# Editing a minibinder against a PIN domain-containing protein

The binder covers a patch of a PIN domain-containing protein where a helical stretch lies beside the start of the chain and a strand near its end. The patch has a hydrophobic middle and a rim of charged and polar side chains.

Target sequence: MSERVETVVLDSEALSAWIAQDRKLLAMLQVFHDMGADLVTGANTIVEVSHSRTNMPRLNWVLSRVKVEPVTEQAAKAAAELLKGAGLHGHKYAIDATVAEVALRQPKPVALLTSDNDDMTKLCGNQVRIIPL

Starting binder, 88 residues: DDEDDEKTEKVLEGIAKLVKKPFKKNKPFSIAFVQLLELLKGDKEDLKFFLKQALRAAGVSKEVTDALTSDSNVDKLIKLLVKKFKEQ

In silico complex, binder last:
């Protein structure tokens, strides 16, 4: 019973797929929701997923279904420590690190939906189940 | 061999009946779940992961769940679940 995923963390690629109504992502989210999991993302994913052609009503609807965790000074410092431990540069991996920090502090077990499997594995280790998009 | 496969199939069918009742009302084994299984063809580790999640949510023990989702059983389980869903 405690092995069931309690938290699903979405990176910007997962949000983008949700906005675009990707069939596999929608099916995964419905399955997790039916099992009682909470959906979470880091606030900087909103910045990363947005562009000039973004369907803002659709994005806002998606965000209303997700707990958006702020990037506080404390969270940013914790994300910086993950980068240091993984040997990754903040210039390139800053947003990934803030998503990893969110995932690492959520109620376990955690699944992280991402297209960046290798980098997220370096940041999270084996503490979360990484599901590649 | 054929005798071991037949015993495995009977165990899987029994579990599928238990887990899917009522299938359209059982959220772990919904339309979305069957669709996901079909969309995850070729991603065996992800298939096993979602199957384990659903079986555990439905109350199947860890030991039985691990056996049903082994490499030798997982494809048979998926075929059975998809078949049973389509029969409704």
């Amino acid at each position: 019973m405690s092995e069931r995923v309690e938290t699903v963390v979405l990176d910007s690629e997962a949000l983008s797929a949700w906005i675009a109504q990707d069939r596999k992502l929608l099916a995964m989210l419905q399955v997790f929701h039916d099992m009682g999991a909470d959906l979470v993302t880091g606030a900087n994913t909103i910045v990363e997923v947005s562009h000039s052609r973004t369907n803002m009503p659709r994005l806002n609807w998606v965000l209303s279904r997700v707990k958006v965790e702020p990037v506080t000074e404390q969270a940013a410092k914790a994300a910086a420590e993950l980068l240091k431990g993984a040997g990754l540069h903040g210039h390139k991996y800053a947003i990934d690190a803030t998503v990893a920090e969110v995932a690492l502090r959520q109620p376990k077990p955690v699944a992280l939906l991402t297209s960046d499997n290798d980098d997220m594995t370096k940041l999270c280790g084996n503490q979360v189940r990484i599901i590649p998009l | 061999d054929d005798e071991d496969d037949e015993k495995t199939e009977k165990v899987l069918e029994g579990i599928a009946k238990l887990v899917k009742k009522p299938f359209k009302k059982n959220k772990p084994f919904s339309i979305a779940f069957v669709q996901l299984l079909e969309l995850l063809k070729g991603d065996k580790e992800d298939l096993k992961f979602f199957l384990k999640q659903a079986l555990r949510a439905a109350g199947v023990s860890k030991e039985v769940t691990d056996a049903l989702t082994s490499d030798s059983n997982v494809d048979k389980l998926i075929k059975l679940l998809v078949k049973k869903f389509k029969e409704q």

The binder's second and third helices face target M28, V31, F32, M35 and I131, with target E3, R23, K24, D34 and R129 around the edge. Each candidate is made from the best design so far, called the template, and compared with it. All structures and outcomes here are model predictions, and none is an experimental measurement.

## Candidate 1: F33Y

Binder F33, in helix 2, rests against target V31. Where F33Y is made, the binder's predicted affinity drops steeply. The model finds no reliable pose, so any explanation is tentative, but the added hydroxyl may be costly beside a nonpolar valine.

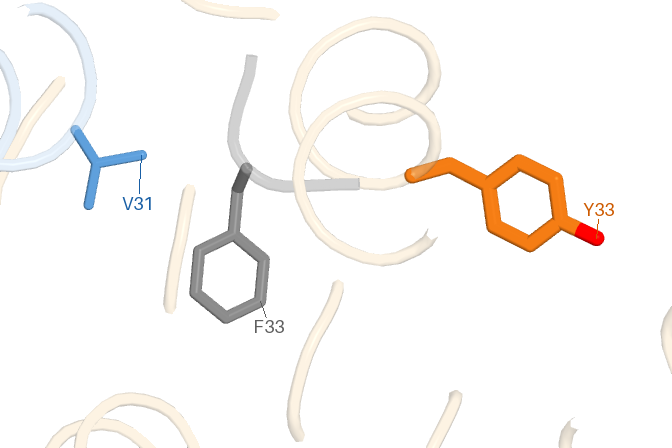
F33Y near target V31, overlaid on the template's pose, with the old side chain gray, the new one orange and target residues blue. In every panel, a dashed line is a polar contact in that particular model; the text follows the consensus of the predictions, so the two can differ.

## Candidate 2: F50H + A57M

In binder helix 3, F50 sits against target M28, V31, F32 and I131, while A57 grazes target R4 and M35. After F50H + A57M, the binder is predicted to hold on far more loosely than the template does. Its placement becomes uncertain. A polar histidine probably suits this oily patch poorly, though the methionine could also contribute.

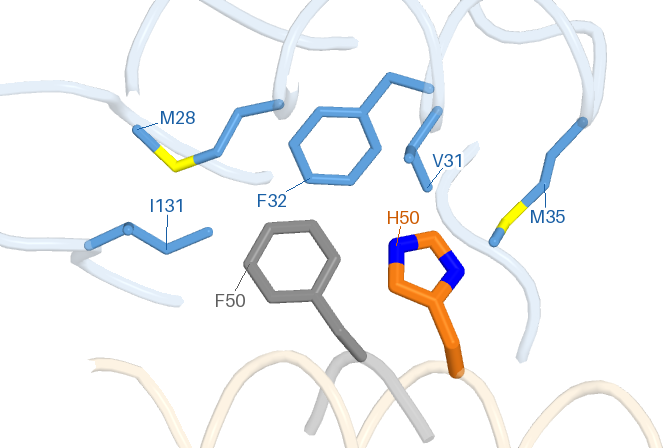
F50H among target M28, V31, F32, M35 and I131, overlaid on the template's pose.

## Candidate 3: L39D

Binder L39, in helix 2, lies against target R23 and K24. With L39D, the design is expected to bind much more loosely. No dependable complex emerges. An acid might seem a natural partner for two basic residues, but leucine probably uses the hydrocarbon stems of their side chains, which short, charged aspartate covers poorly.

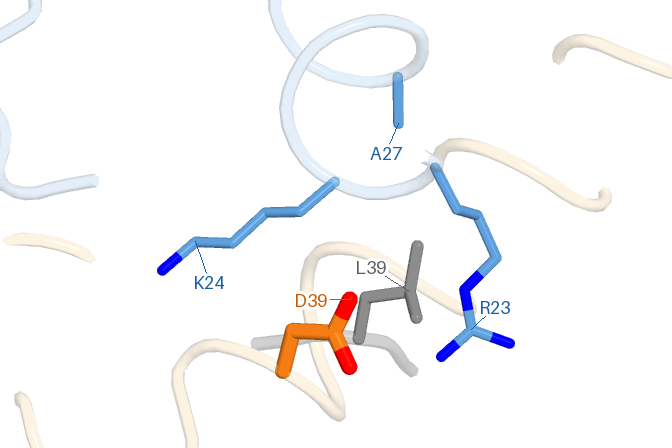
L39D beside target R23, K24 and A27.

## Candidate 4: L36K

Binder L36, in helix 2, contacts target A27, M28 and V31. Where L36K is made, computed affinity falls sharply, and the model cannot settle on a pose. Lysine would bring a charge among nonpolar neighbours, probably giving up water without gaining a partner.

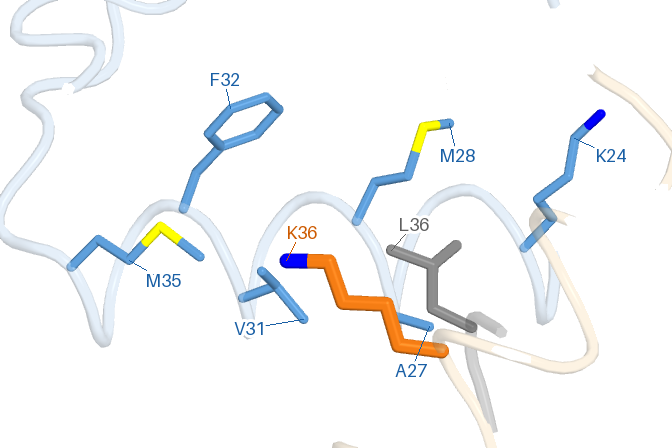
L36K near target A27, M28 and V31, overlaid on the template's pose.

## Candidate 5: D43Y

D43, in the binder loop between helices 2 and 3, only brushes target K24. After D43Y, the modelled grip is far looser than the template's, with no trustworthy pose. So faint a contact hardly explains this. Aspartate may support the loop's shape or complement the nearby positive charge.

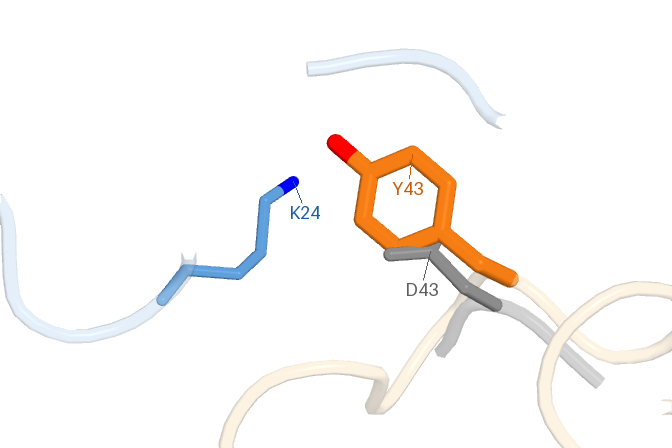
D43Y beside target K24.

## Candidate 6: L39H

This edit returns to the binder leucine that leans on target R23 and K24. With L39H, predicted binding is much weaker, and the docking is again unresolved. Histidine and aspartate are both more polar than leucine, which suggests that this position needs nonpolar contact despite its charged surroundings.

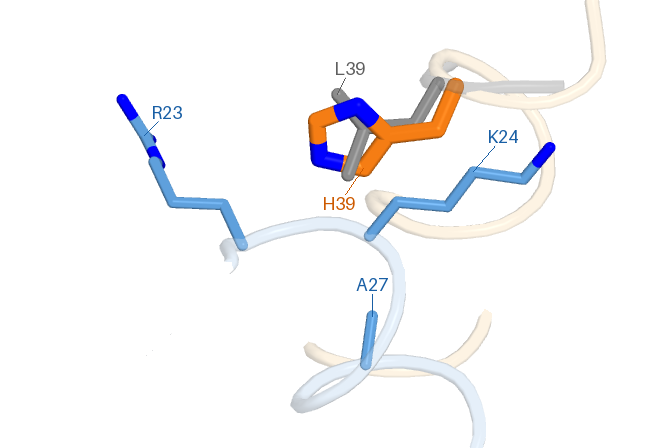
L39H beside target R23, K24 and A27.

## Candidate 7: A32W + L36V

In binder helix 2, A32 meets target Q30, and L36 meets target A27, M28 and V31. Where A32W + L36V is made, expected affinity plunges. The model offers no credible pose. Tryptophan may crowd the target's helix, or valine may reach less far than leucine, and the pair cannot separate these effects.

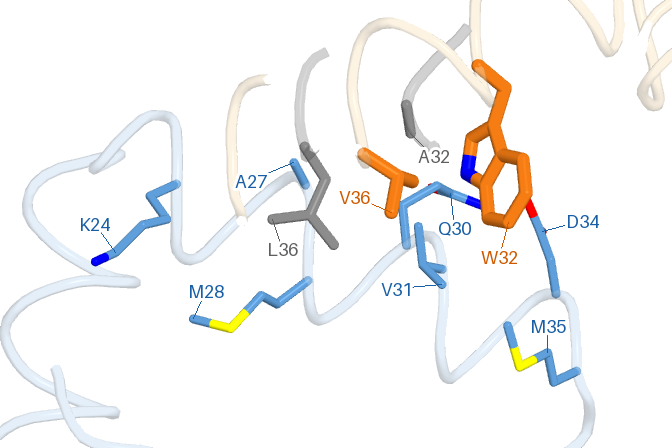
A32W + L36V near target A27, M28, Q30 and V31, overlaid on the template's pose.

## Candidate 8: A32M + L36A

The same binder positions change, A32 beside target Q30 and L36 over target A27, M28 and V31. After A32M + L36A, the binder is predicted to hold far more loosely than the template. Its position is left in doubt. Extra bulk at one site apparently does not replace bulk removed a helical turn away, although either edit could be responsible.

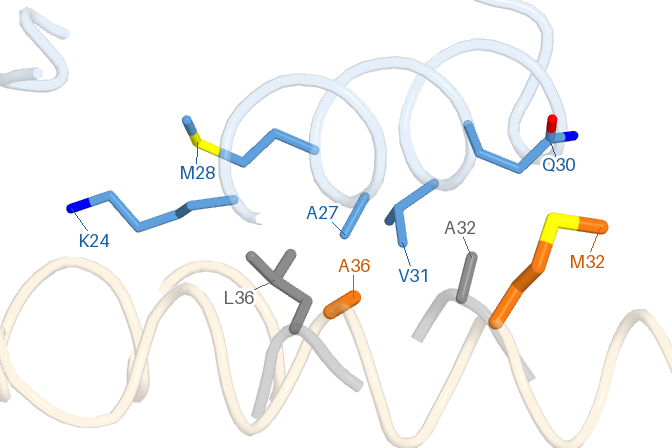
A32M + L36A near target A27, M28, Q30 and V31, overlaid on the template's pose.

## Candidate 9: A32V + F49L

Binder A32 touches target Q30, while F49, in helix 3, spans target V5, F32, R129 and I131. With A32V + F49L, computed binding is much looser, and no convincing pose appears. Leucine lacks the ring's broad face, and valine is bulkier than alanine and less suited to a helix. Either change could matter.

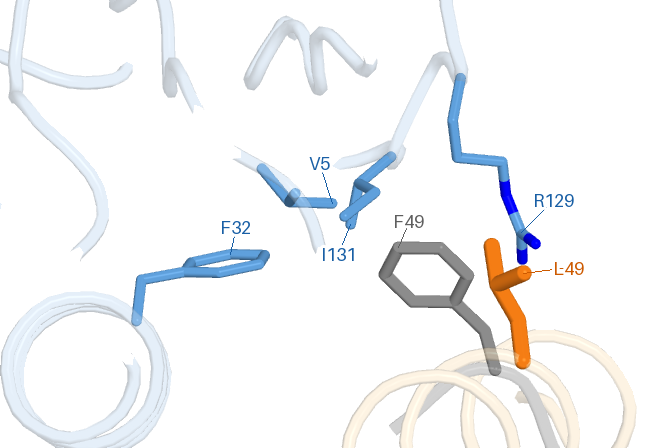
F49L among target V5, F32, R129 and I131, overlaid on the template's pose.

## Candidate 10: D46T

Binder D46, in helix 3, forms a salt bridge with target R129. Where D46T is made, predicted affinity climbs, and this candidate becomes the template.

T46 only skims target R129, I131 and P132. The salt bridge is gone, as is binder K27's contact with target D34, so the contacts do not explain the gain. A neutral side chain may simply be easier to accommodate at the edge of the hydrophobic patch.

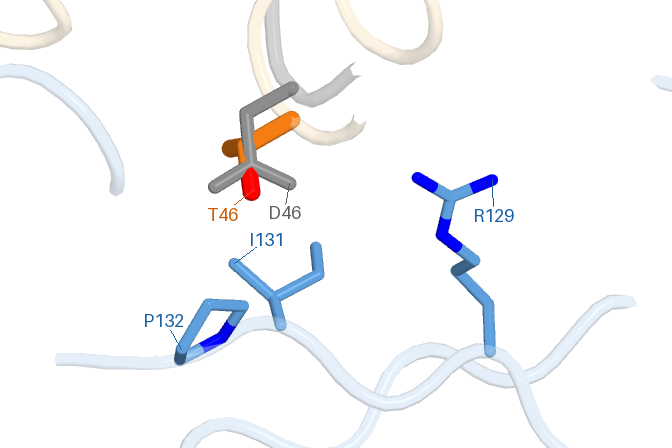
D46T near target R129, I131 and P132.

## Candidate 11: Q53L

Binder Q53, in helix 3, hydrogen-bonds to the backbone of target E3 and V5 and lies against target M35. After Q53L, the binder is predicted to hold on far more tightly than the template does. The edit is carried forward alongside D46T.

L53 nestles against target R4, F32 and M35. Elsewhere, binder F29 reaches target V31 and M35, and binder N26 hydrogen-bonds to target D34, while binder E45 loses a backbone hydrogen bond with target R129. Extending the hydrophobic core seems to be worth more than glutamine's polar bonds.

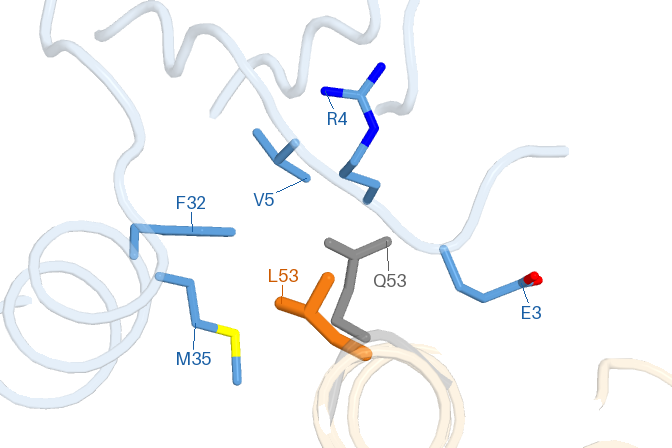
Q53L among target E3, R4, V5, F32 and M35.

## Candidate 12: A32R

Binder A32 now fits against target A27 and Q30. With A32R, the design is expected to bind much more loosely than the template.

R32 keeps only the contact with target Q30. Binder L53 gains target V5, but binder N26 loses its bond to target D34, and F29 leaves target V31 and D34. The long side chain probably disturbs a close approach between the helices.

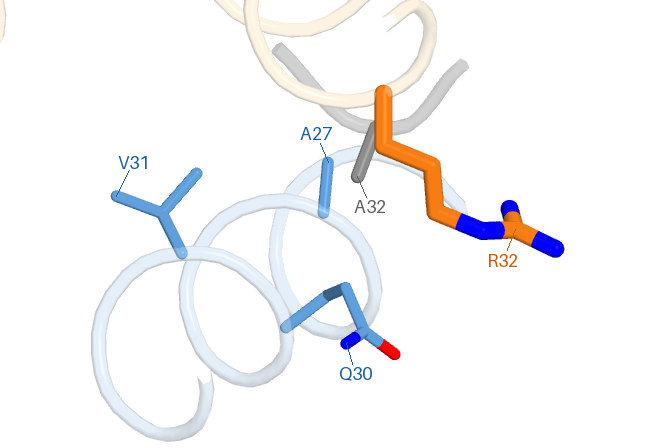
A32R beside target A27, Q30 and V31.

## Candidate 13: F49G

The ring of binder F49 covers target V5, F32, R129 and I131. Where F49G is made, modelled affinity falls a long way.

G49 scarcely reaches target I130, I131 and P132, and the binder shifts. Its D43 gains a salt bridge with target K24 and its T46 meets target M28, but N26 and A32 lose their partners. Glycine probably removes an anchor and may also loosen the helix.

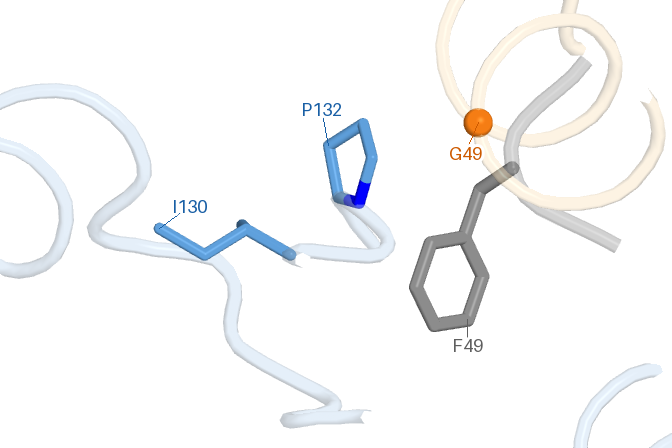
F49G near target I130 and P132, with the template overlaid on the new pose.

## Candidate 14: F23K + L36Y

Binder F23, in a loop, lightly touches target D34 and M35, while binder L36 rests on target A27 and M28. After F23K + L36Y, the predicted hold is far weaker than the template's, and no pose is well supported. Tyrosine may be too large for leucine's place, or lysine may suit the neighbouring methionine poorly.

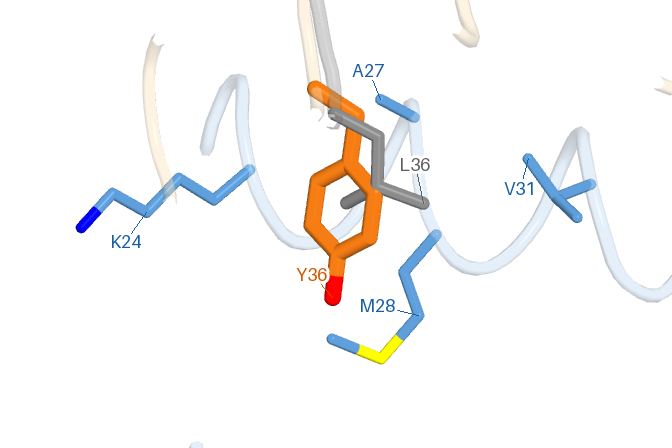
L36Y near target K24, A27, M28 and V31.

## Candidate 15: A54V + R56E

In binder helix 3, A54 grazes target M35. R56, which began in a salt bridge with target E3, now merely lies against it. With A54V + R56E, the design is predicted to bind more tightly, and both edits enter the template.

V54 brushes target V31. E56 contacts target S2 and E3 and hydrogen-bonds to the backbone of E3. Binder F49 also gains target E3, and binder A57 settles on target M35. The backbone bond may explain how one acid is tolerated beside another, but neither edit can be credited alone.

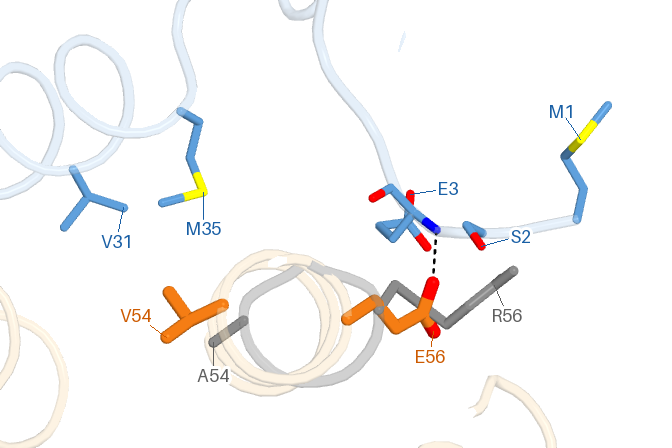
A54V + R56E near target M1, S2, E3, V31 and M35.

## Candidate 16: F49G

In this template, binder F49 contacts target E3, F32, R129 and I131. Where F49G is made, computed affinity declines.

G49 makes only glancing contact with target R129, I130 and I131, and the pose moves again. Binder P22 meets target E3 and binder D43 pairs with target K24, while N26 and A32 lose their contacts. The penalty is smaller than before, but the ring still appears to hold the binder in register.

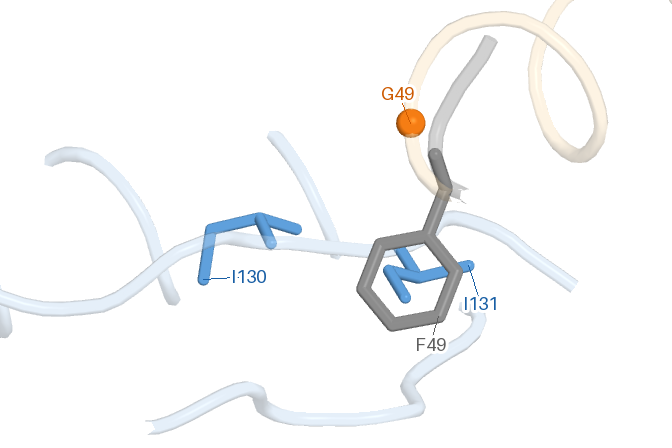
F49G near target I130 and I131, with the template overlaid on the new pose.

## Candidate 17: A57S

Binder A57 sits against target M35. After A57S, the binder is expected to hold on about as tightly as the template, which is retained. S57 keeps the same contact, suggesting that there is room for a small hydroxyl but little to gain from it.

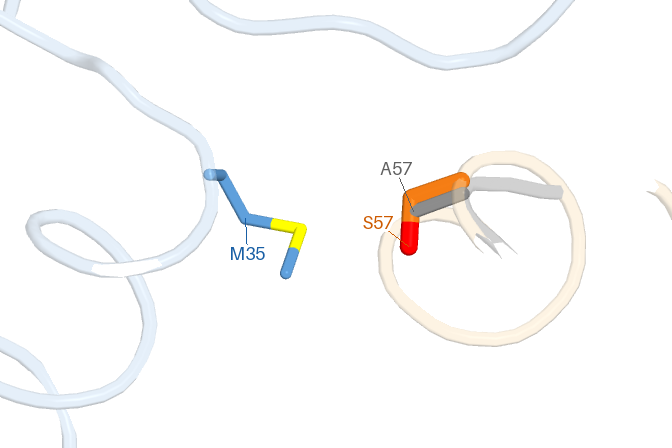
A57S beside target M35.

## Candidate 18: A32R

Binder A32 still faces target A27 and Q30. With A32R on this template, predicted binding is much looser.

R32 forms a salt bridge with target D34, but binder N26 loses its hydrogen bond to that residue and binder A57 leaves target M35. The new charge pair apparently cannot replace alanine's close fit.

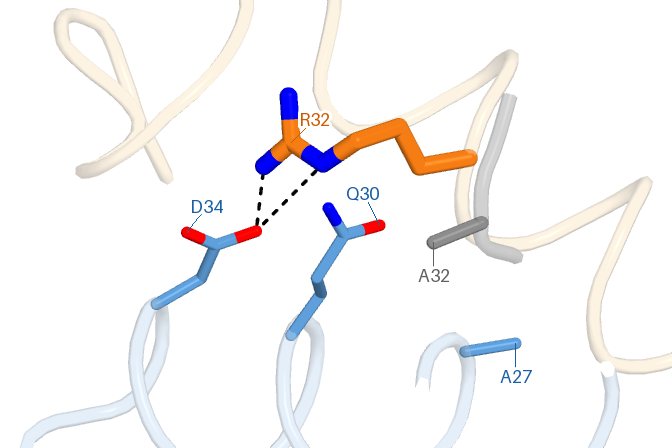
A32R near target A27, Q30 and D34.

## Candidate 19: F33Y

Binder F33 now makes only faint contact with target V31. Where F33Y is made, predicted affinity slips, though less severely than in the starting design.

Y33 lies more fully against target V31, yet binder F23 and A57 both lose target M35. The hydroxyl may force an adjustment that costs packing elsewhere.

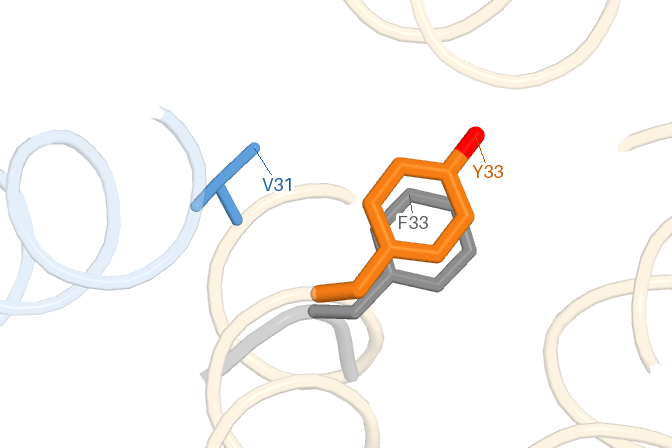
F33Y beside target V31.

## The resulting design

The best design is candidate 15, carrying D46T + Q53L + A54V + R56E. It is predicted to bind far more tightly than the starting binder, and its interface is modelled with confidence.

Final sequence: DDEDDEKTEKVLEGIAKLVKKPFKKNKPFSIAFVQLLELLKGDKETLKFFLKLVLEAAGVSKEVTDALTSDSNVDKLIKLLVKKFKEQ

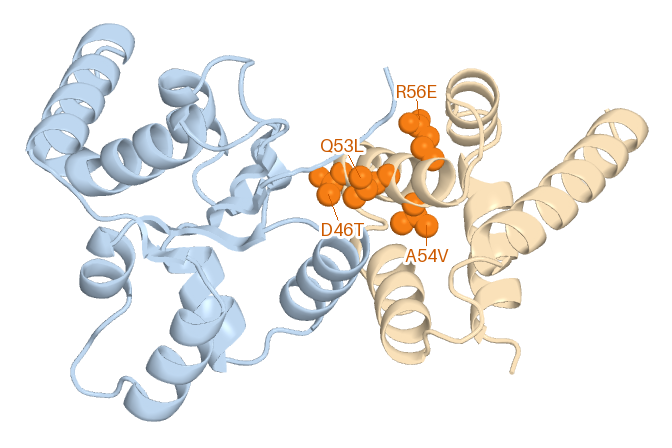
The final complex, with the target pale blue, the binder pale orange and the side chains that differ from the start as orange spheres.

## What this target wants

The predictions favor a continuous hydrophobic face over target M28, V31, F32 and M35. Binder L36, F49, F50 and L53 form its centre, supported by F29 and by L39 against target R23 and K24. Leucine is preferred to glutamine at binder position 53, and phenylalanine to tyrosine at 33. The case for F50 rests on its contacts and a paired edit.

At the binder's rim, they favor small alanine at 32, threonine over aspartate at 46, aspartate over tyrosine at 43, and V54 with E56 as a pair. Position 57 accepts alanine or serine. The hydrogen bond from binder N26 to target D34 appears with the largest predicted gain and vanishes in several weaker candidates.

The changes to avoid are a charge at binder position 36, polar residues at 39, a long side chain at 32 and loss of the ring at 49. In these models, a new salt bridge does not make up for disturbed packing.